Interviewer: The target is a CoA-binding protein from Actinomycetota.

Target sequence: MSTIPLASAATEFLAQERLAVVGVSRDPRQPANLIYRRLRETGHRVFAVNPAATEVEGDPCYASVRALPEAVDGAVVVTPADVSAAVVEDCAAASVPRVWLHRGLGPGSLSAEAVDVAHEHGIDVIPGGCPNMFGATSDRPHRVMRRVLQLAGKVPRCVEGCEGGRSREA

Starting minibinder: RSRRERRRLLADIARMFSLEFEYFARRNPVSRAERERFYGIMRDFRRDGDLRAFMRAMADFVARQ

A model of the two together, with the target as the first chain:
């Protein structure tokens, strides 16, 4: 049983160079687009994935993580929750070792099925939150949202194994 | 630090929460009562500028989702 603080997993994920963001839209106001832009601004090499587009944010957009021109170290999934498991299957097929299942005020991309698929394939999964809530990619509004979600019990303190209290870390 | 900078930050927080709620509401059923409650919290926040009260009210709203 592994108990990893979510903030520690976020730090490790955000230390990686090559990332994909699944769900980047032609509408630049979408959460995926904010994440995409912020990750690029903070020095990552970021690929946009959306089967419904060939260009977003002025950049090439790929149909799936399987179609990327390079291997990536992690994928941020910003899709409807009922699609997330299929996206994680694509990540497994493309040997993507890390997946971040995004959520904001609603359920976001988080689903038990997607987490199970990740575990089946040995993919490290961050089950909720948003890259813009942590470290150098964060901003003050997103840090407030992180606190609200934590108070509401919607962003877990650990990737897994923290049920029943904080003293279960380690 | 200035009063204007604080007002800008509070406005940015309100704007980001409203965008996030609209994104959520586009993809999920949201009752009229839920929508009215969310925007009631936002109205109170814009009126009072009380970040702590806003965070508590919003956390309670989100916990019910």
């Amino acid at each position: 049983m592994s108990t990893i603080p979510l903030a520690s997993a976020a730090t490790e994920f955000l230390a990686q160079e090559r990332l994909a963001v699944v769900g980047v839209s032609r509408d630049p106001r979408q959460p995926a687009n904010l994440i995409y832009r912020r990750l690029r601004e903070t020095g990552h090499r970021v690929f946009a994935v959306n089967p419904a587009a060939t260009e977003v944010e002025g950049d090439p957009c790929y149909a799936s993580v399987r179609a990327l021109p390079e291997a990536v170290d992690g994928a941020v999934v910003v899709t409807p929750a009922d699609v997330s498991a299929a996206v994680v299957e694509d990540c497994a097929a493309a040997s993507v070792p890390r997946v971040w299942l995004h959520r904001g005020l609603g359920p976001g991309s988080l689903s038990a099925e997607a987490v199970d698929v990740a575990h089946e394939h040995g993919i490290d999964v961050i089950p909720g939150g948003c890259p813009n809530m942590f470290g150098a990619t964060s901003d003050r509004p997103h840090r407030v949202m992180r606190r609200v979600l934590q108070l509401a019990g919607k962003v877990p303190r650990c990737v897994e194994g923290c049920e029943g209290g904080r003293s279960r870390e380690a | 630090r200035s009063r204007r900078e604080r007002r800008r930050l509070l406005a940015d927080i309100a704007r980001m929460f409203s965008l996030e709620f609209e994104y959520f509401a586009r993809r999920n059923p949201v009752s009229r009562a839920e929508r009215e409650r969310f925007y009631g919290i936002m109205r109170d926040f814009r009126r009072d500028g009380d970040l702590r009260a806003f965070m508590r009210a919003m956390a309670d709203f989100v916990a019910r989702q």

Designer: All structures and binding effects described here are computed predictions, and none is an experimental measurement.

Interviewer: What happens in the first trial, with L9F in the binder's first helix?

Designer: No real change is predicted. Leu9 rests against the target's Arg140, and phenylalanine does the same. The larger ring finds no additional partner, so its extra bulk seems to offer nothing here. The starting design remains the template, the best design so far, on which each trial is built.

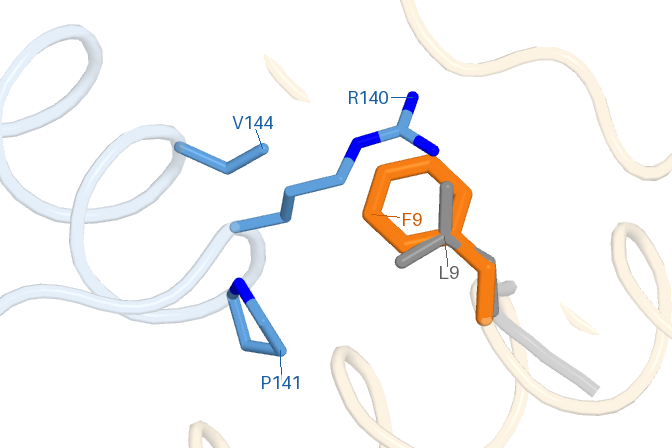
L9F beside the target's Arg140, Pro141 and Val144, with the old side chain in gray, the new one in orange and target residues in blue. The close-ups each come from a single predicted structure, whose polar contacts are dashed; the text counts only contacts that most of the models share.

Interviewer: How about F17I+F21Y, in the same helix?

Designer: That pair is expected to hurt. The binder's Phe17 lies in a hydrophobic patch formed by the target's Leu105, Val144, Met145 and Val148. The shorter isoleucine keeps only Leu105 and Met145. Phe21 just grazes Leu105, and Tyr21 makes no lasting contact. Nearby contacts shift too, with the binder's Met16 reaching the target's Leu34 and its Glu20 leaving Leu105. Poorer coverage of the patch is a plausible cause, though this trial cannot separate the two mutations.

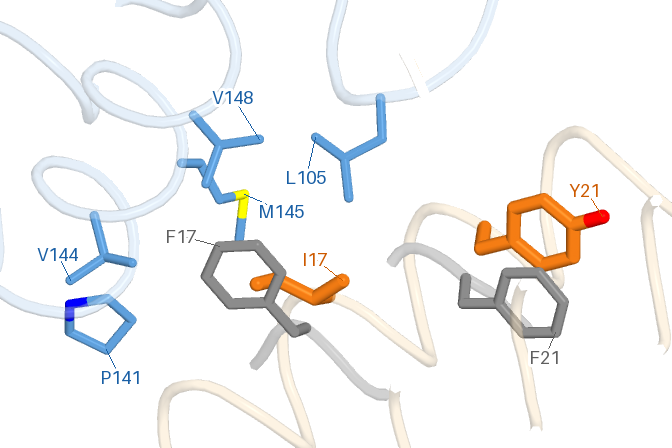
F17I+F21Y, shown with the target's Leu105, Val144, Met145 and Val148.

Interviewer: What comes of I13E+F17Y?

Designer: A predicted loss. The binder's Ile13 touches the target's Pro141 and Val144. Glutamate keeps Pro141, gives up Val144 and forms a salt bridge with the target's Arg140. Tyr17 contacts Pro141, Val144 and Met145, but lets go of Leu105 and Val148. The binder's Met16 and Glu20 also come away from Met145. Both mutations bring polar groups to a greasy surface, and the salt bridge apparently cannot make up for the disturbance.

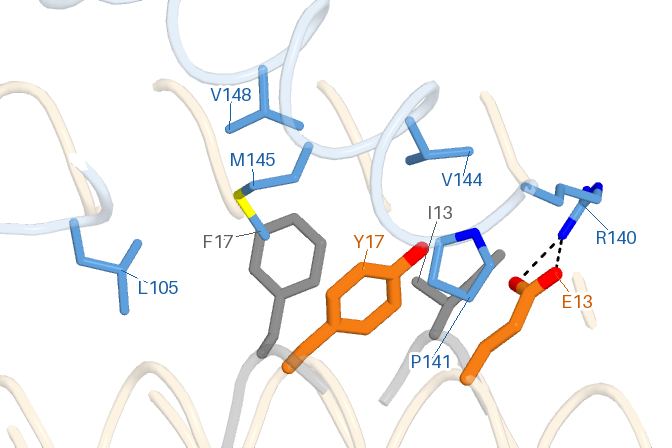
I13E+F17Y near the target's Leu105, Arg140, Pro141, Val144, Met145 and Val148.

Interviewer: And F17Y alone?

Designer: By itself it is expected to hurt badly. Tyrosine keeps the target's Leu105, Met145 and Val148, but trades its nonpolar contact with Val144 for hydrogen bonds to the backbone of Val144 and Met145. Those residues sit in a helix, whose backbone is usually well supplied with hydrogen bonds already. My inference is that the hydroxyl costs more to bury than it earns. The milder loss alongside I13E hints that Glu13 partly compensates, or lets the ring settle differently.

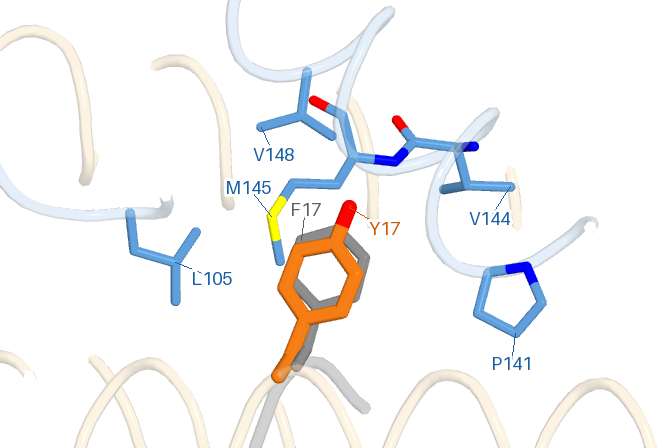
F17Y among the target's Leu105, Pro141, Val144, Met145 and Val148.

Interviewer: Over in the binder's third helix, what does L51I do?

Designer: The prediction stays about level. Leucine and isoleucine both only brush the target's Val144, although the binder's Ala59 picks up a contact with the target's Ala152. Exchanging similar side chains at the edge of the interface seems to matter little, and the template keeps Leu51.

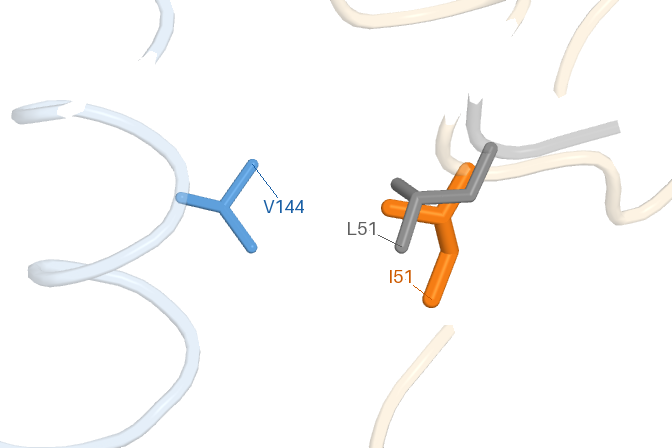
L51I next to the target's Val144.

Interviewer: Back in the first helix, what about F21L?

Designer: Neither a gain nor a loss is predicted. Leucine skims the target's Leu105 as lightly as phenylalanine does. Elsewhere, the binder's Glu22 forms a salt bridge with the target's Arg29, while its Arg27 and Leu51 meet the target's Pro80 and Val144, without any net benefit. Position 21 evidently does not need a ring, which points toward Ile17 as the likelier problem in F17I+F21Y. The template is unchanged.

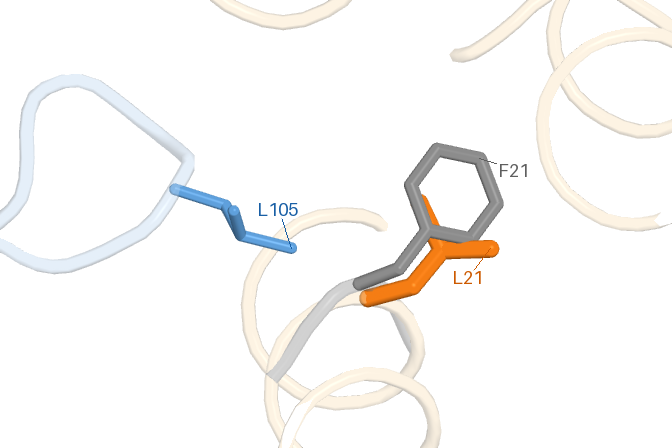
F21L beside the target's Leu105.

Interviewer: How does I13K+Y23M fare?

Designer: It brings a large predicted loss. In the template, the binder's Ile13 covers the target's Pro141 and Val144, and its Tyr23 leans on the target's Pro31. The mutant cannot be placed reliably on the target, so I cannot describe its contacts. A lysine on a nonpolar surface, close to the target's positive Arg140, could be unfavorable, but that is chemical reasoning only.

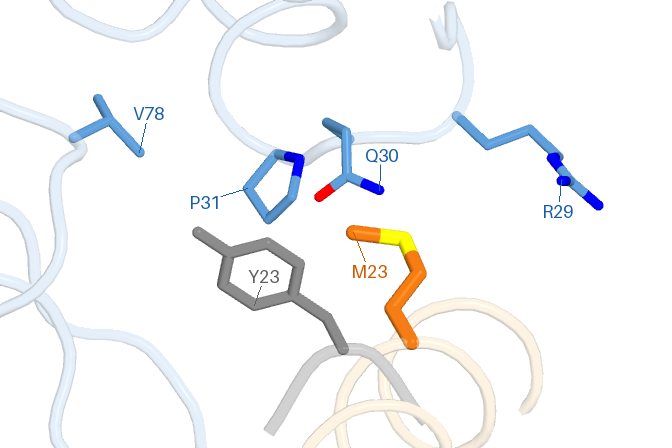
Y23M, with the target's Arg29, Gln30, Pro31 and Val78.

Interviewer: What if Y23M is the only mutation?

Designer: It is still expected to hurt, though less severely. Methionine keeps the contact with the target's Pro31, and the binder's Leu51 settles against the target's Val144, so no missing contact explains the result. A flat aromatic ring often stacks well on proline, and a flexible methionine may be a poor substitute. The comparison also suggests that Lys13 deepens the loss in the previous trial.

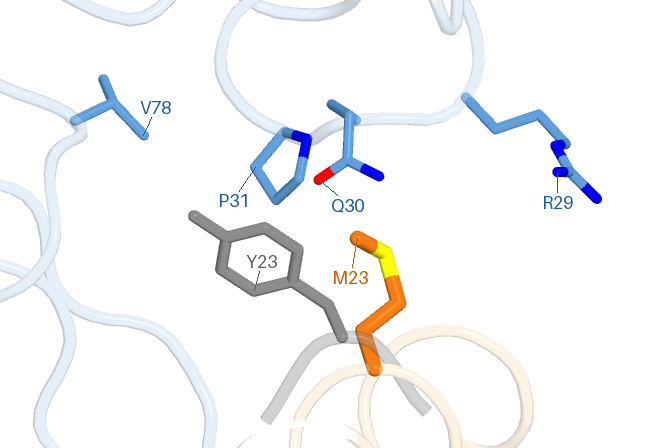
Y23M as a single mutation, near the target's Arg29, Gln30, Pro31 and Val78.

Interviewer: What is the outcome for F17E+A63H?

Designer: The predicted loss is large. Of the hydrophobic patch that Phe17 covers, glutamate retains only the target's Met145. Near the end of the binder's third helix, Ala63 touches the target's Ala152, and histidine instead makes a hydrogen bond to that residue's backbone. I suspect the charge placed on the nonpolar patch does most of the harm, although His63 may contribute.

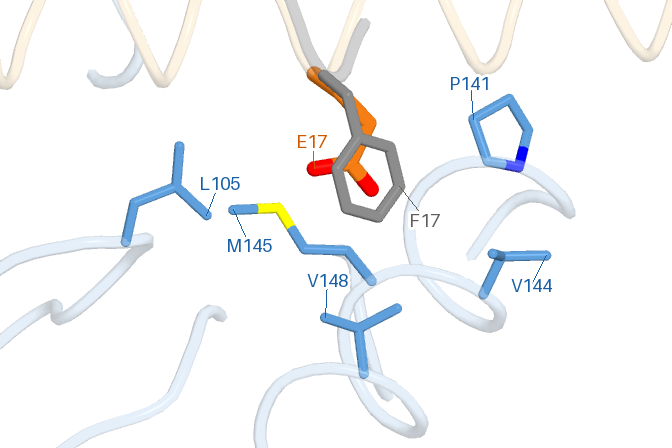
F17E, shown with the target's Leu105, Val144, Met145 and Val148.

Interviewer: And R15E, in the first helix?

Designer: This mutation is expected to help. Neither arginine nor glutamate makes a lasting contact with the target, so the effect looks indirect. One turn along the helix, the binder's Leu19 now meets the target's Pro31 and Leu34. The binder is rich in arginine, and the target's site carries Arg29, Arg140, Arg147 and Lys154, so reversing a positive charge may ease repulsion. The R15E design becomes the template.

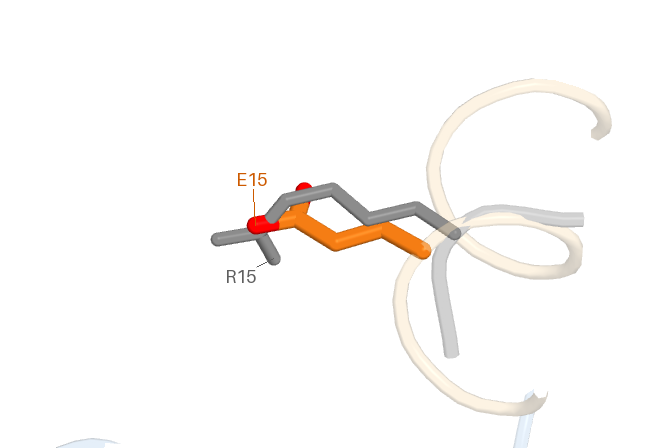
R15E, with no target residue close enough to be drawn.

Interviewer: On that template, what does I13Q+F17W do?

Designer: Together they give a predicted loss. Gln13 keeps isoleucine's contacts with the target's Pro141 and Val144, but with a more polar side chain. Trp17 holds on to Leu105, Met145 and Val148 and loses Val144. The binder's Phe21 and Phe24 move onto Leu105, with Phe24 leaving the target's Pro107, and its Arg26 gains a hydrogen bond to the target's Gln30. The bigger ring may fit the patch less well, but glutamine could share the blame.

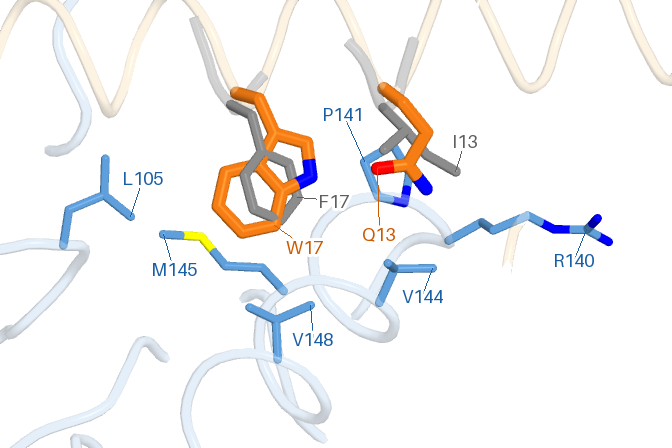
I13Q+F17W beside the target's Leu105, Pro141, Val144, Met145 and Val148.

Interviewer: How does F17Y behave with Glu15 in place?

Designer: Again, a large loss is predicted. Tyrosine contacts the target's Leu105 and Met145 and forms a hydrogen bond to the Met145 backbone, but Val144 and Val148 are left behind. The binder's Leu19 also loses the target's Pro31 and Leu34. The same outcome on two templates strengthens the inference that this patch accommodates a hydroxyl poorly.

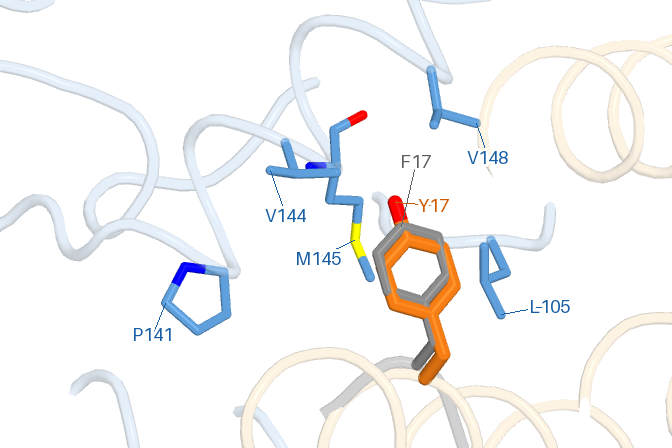
F17Y on the Glu15 template, with the target's Leu105, Val144, Met145 and Val148.

Interviewer: What about E20R+N28H?

Designer: Those mutations are expected to hurt. Like Glu20, the binder's Arg20 lies against the target's Pro31, Leu105 and Met145, and it adds a hydrogen bond to the target's His142. In the loop after the first helix, His28 touches the target's Pro107 just as Asn28 does. The binder's Val62 gains a contact with the target's Lys154, but its Leu19 comes off Pro31 and Leu34. Added positive charge could be the trouble, which would agree with R15E, though neither mutation is tested alone.

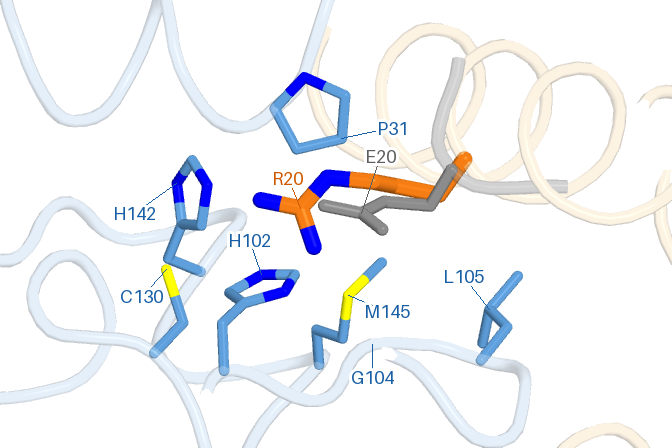
E20R near the target's Pro31, Leu105, His142 and Met145.

Interviewer: What happens with R27Q+M55E?

Designer: That is a predicted gain. At the end of the binder's first helix, Arg27 only grazes the target's Gln30, whereas glutamine rests on the target's Pro80. In the third helix, Glu55 preserves methionine's contacts with the target's Val144, Arg147 and Val148 and adds a salt bridge to Arg147. Its carbon stem can presumably lie along the valines while its charged tip meets the arginine. The binder's Arg26 also forms a hydrogen bond to Gln30. Both mutations make the binder less positive, and either could account for the gain. They join R15E in the template.

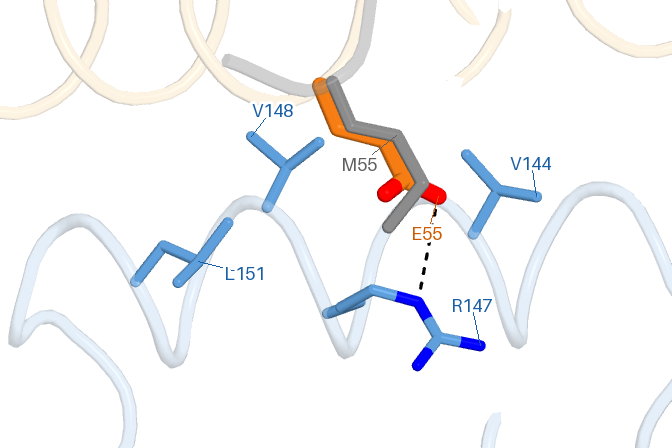
M55E beside the target's Val144, Arg147, Val148 and Leu151.

Interviewer: From there, how does Q27E+M58K do?

Designer: It is expected to hurt a great deal. Glu27 keeps only a faint contact with the target's Pro80. In the third helix, Lys58 still touches the target's Val148, as Met58 does, but it brings a charge to the hydrophobic patch. The binder's Ala63 also loses the target's Ala152. Burying lysine is a likely cost, though the weakened Pro80 contact may matter too.

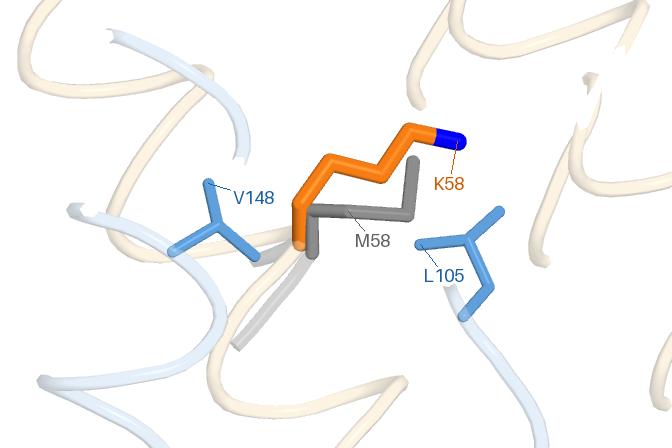
M58K with the target's Leu105 and Val148.

Interviewer: And F17L+V62Y?

Designer: Here the prediction is a large loss. Leu17 reaches only the target's Met145. In the third helix, Val62 contacts the target's Ala152 and Lys154, while tyrosine leaves them for Leu105. The binder's Tyr23 gains the target's Gln30, but its Leu19 loses Arg29, Gln30 and Pro31. Like isoleucine, leucine seems unable to span the patch, although the bulky Tyr62 may also be responsible. The template stays as it is.

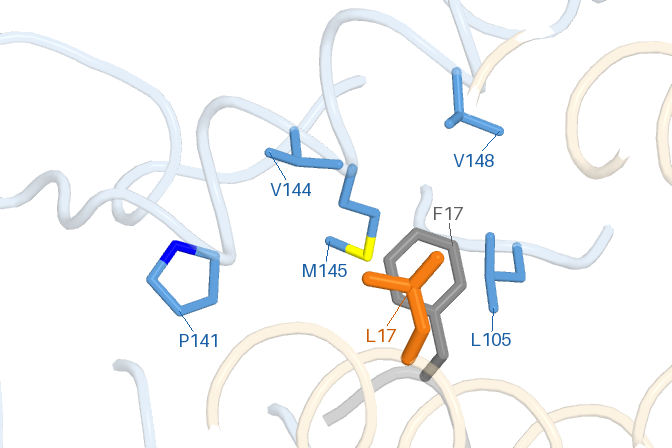
F17L among the target's Leu105, Val144, Met145 and Val148.

Interviewer: Which design comes out best overall?

Designer: The one carrying R15E+R27Q+M55E. It is a predicted gain over the start, and its interface is modelled with confidence.

Final sequence: RSRRERRRLLADIAEMFSLEFEYFARQNPVSRAERERFYGIMRDFRRDGDLRAFERAMADFVARQ

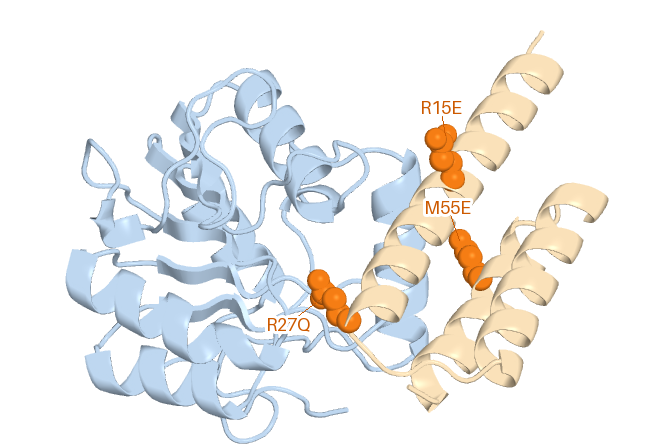
The final complex, with the target in pale blue, the binder in pale orange and the side chains at R15E, R27Q and M55E as orange spheres.

Interviewer: So what does this target want from a binder?

Designer: The predictions favor a nonpolar center, with phenylalanine at binder position 17 spanning the target's Leu105, Val144, Met145 and Val148. Every design that replaces it carries a predicted loss, and tyrosine is the one replacement shown to do so alone. Around it, the best design keeps the hydrophobic Ile13 and Met16 by the target's Pro141, Met58 on its Val148, and the compact Ala59, Val62 and Ala63 by its Ala152.

Along the target's stretch from Arg29 to Leu34, the binder's Leu19 adds nonpolar contact. Position 23 favors tyrosine over methionine, and in the final model Tyr23 both lies on the target's Pro31 and forms a hydrogen bond to its Val78 backbone. Binder positions 9, 21 and 51 tolerate the hydrophobic swaps tried, with no predicted benefit.

At the edges, the predictions favor less positive charge: glutamate at binder position 15 and, as a pair, glutamine at 27 by the target's Pro80 and glutamate at 55 by its Arg147. They argue against resizing Phe17 or making it polar and, less firmly, against lysine at 13 or 58 and arginine at 20. A new hydrogen bond or salt bridge looks most promising where the nonpolar contacts around it stay intact.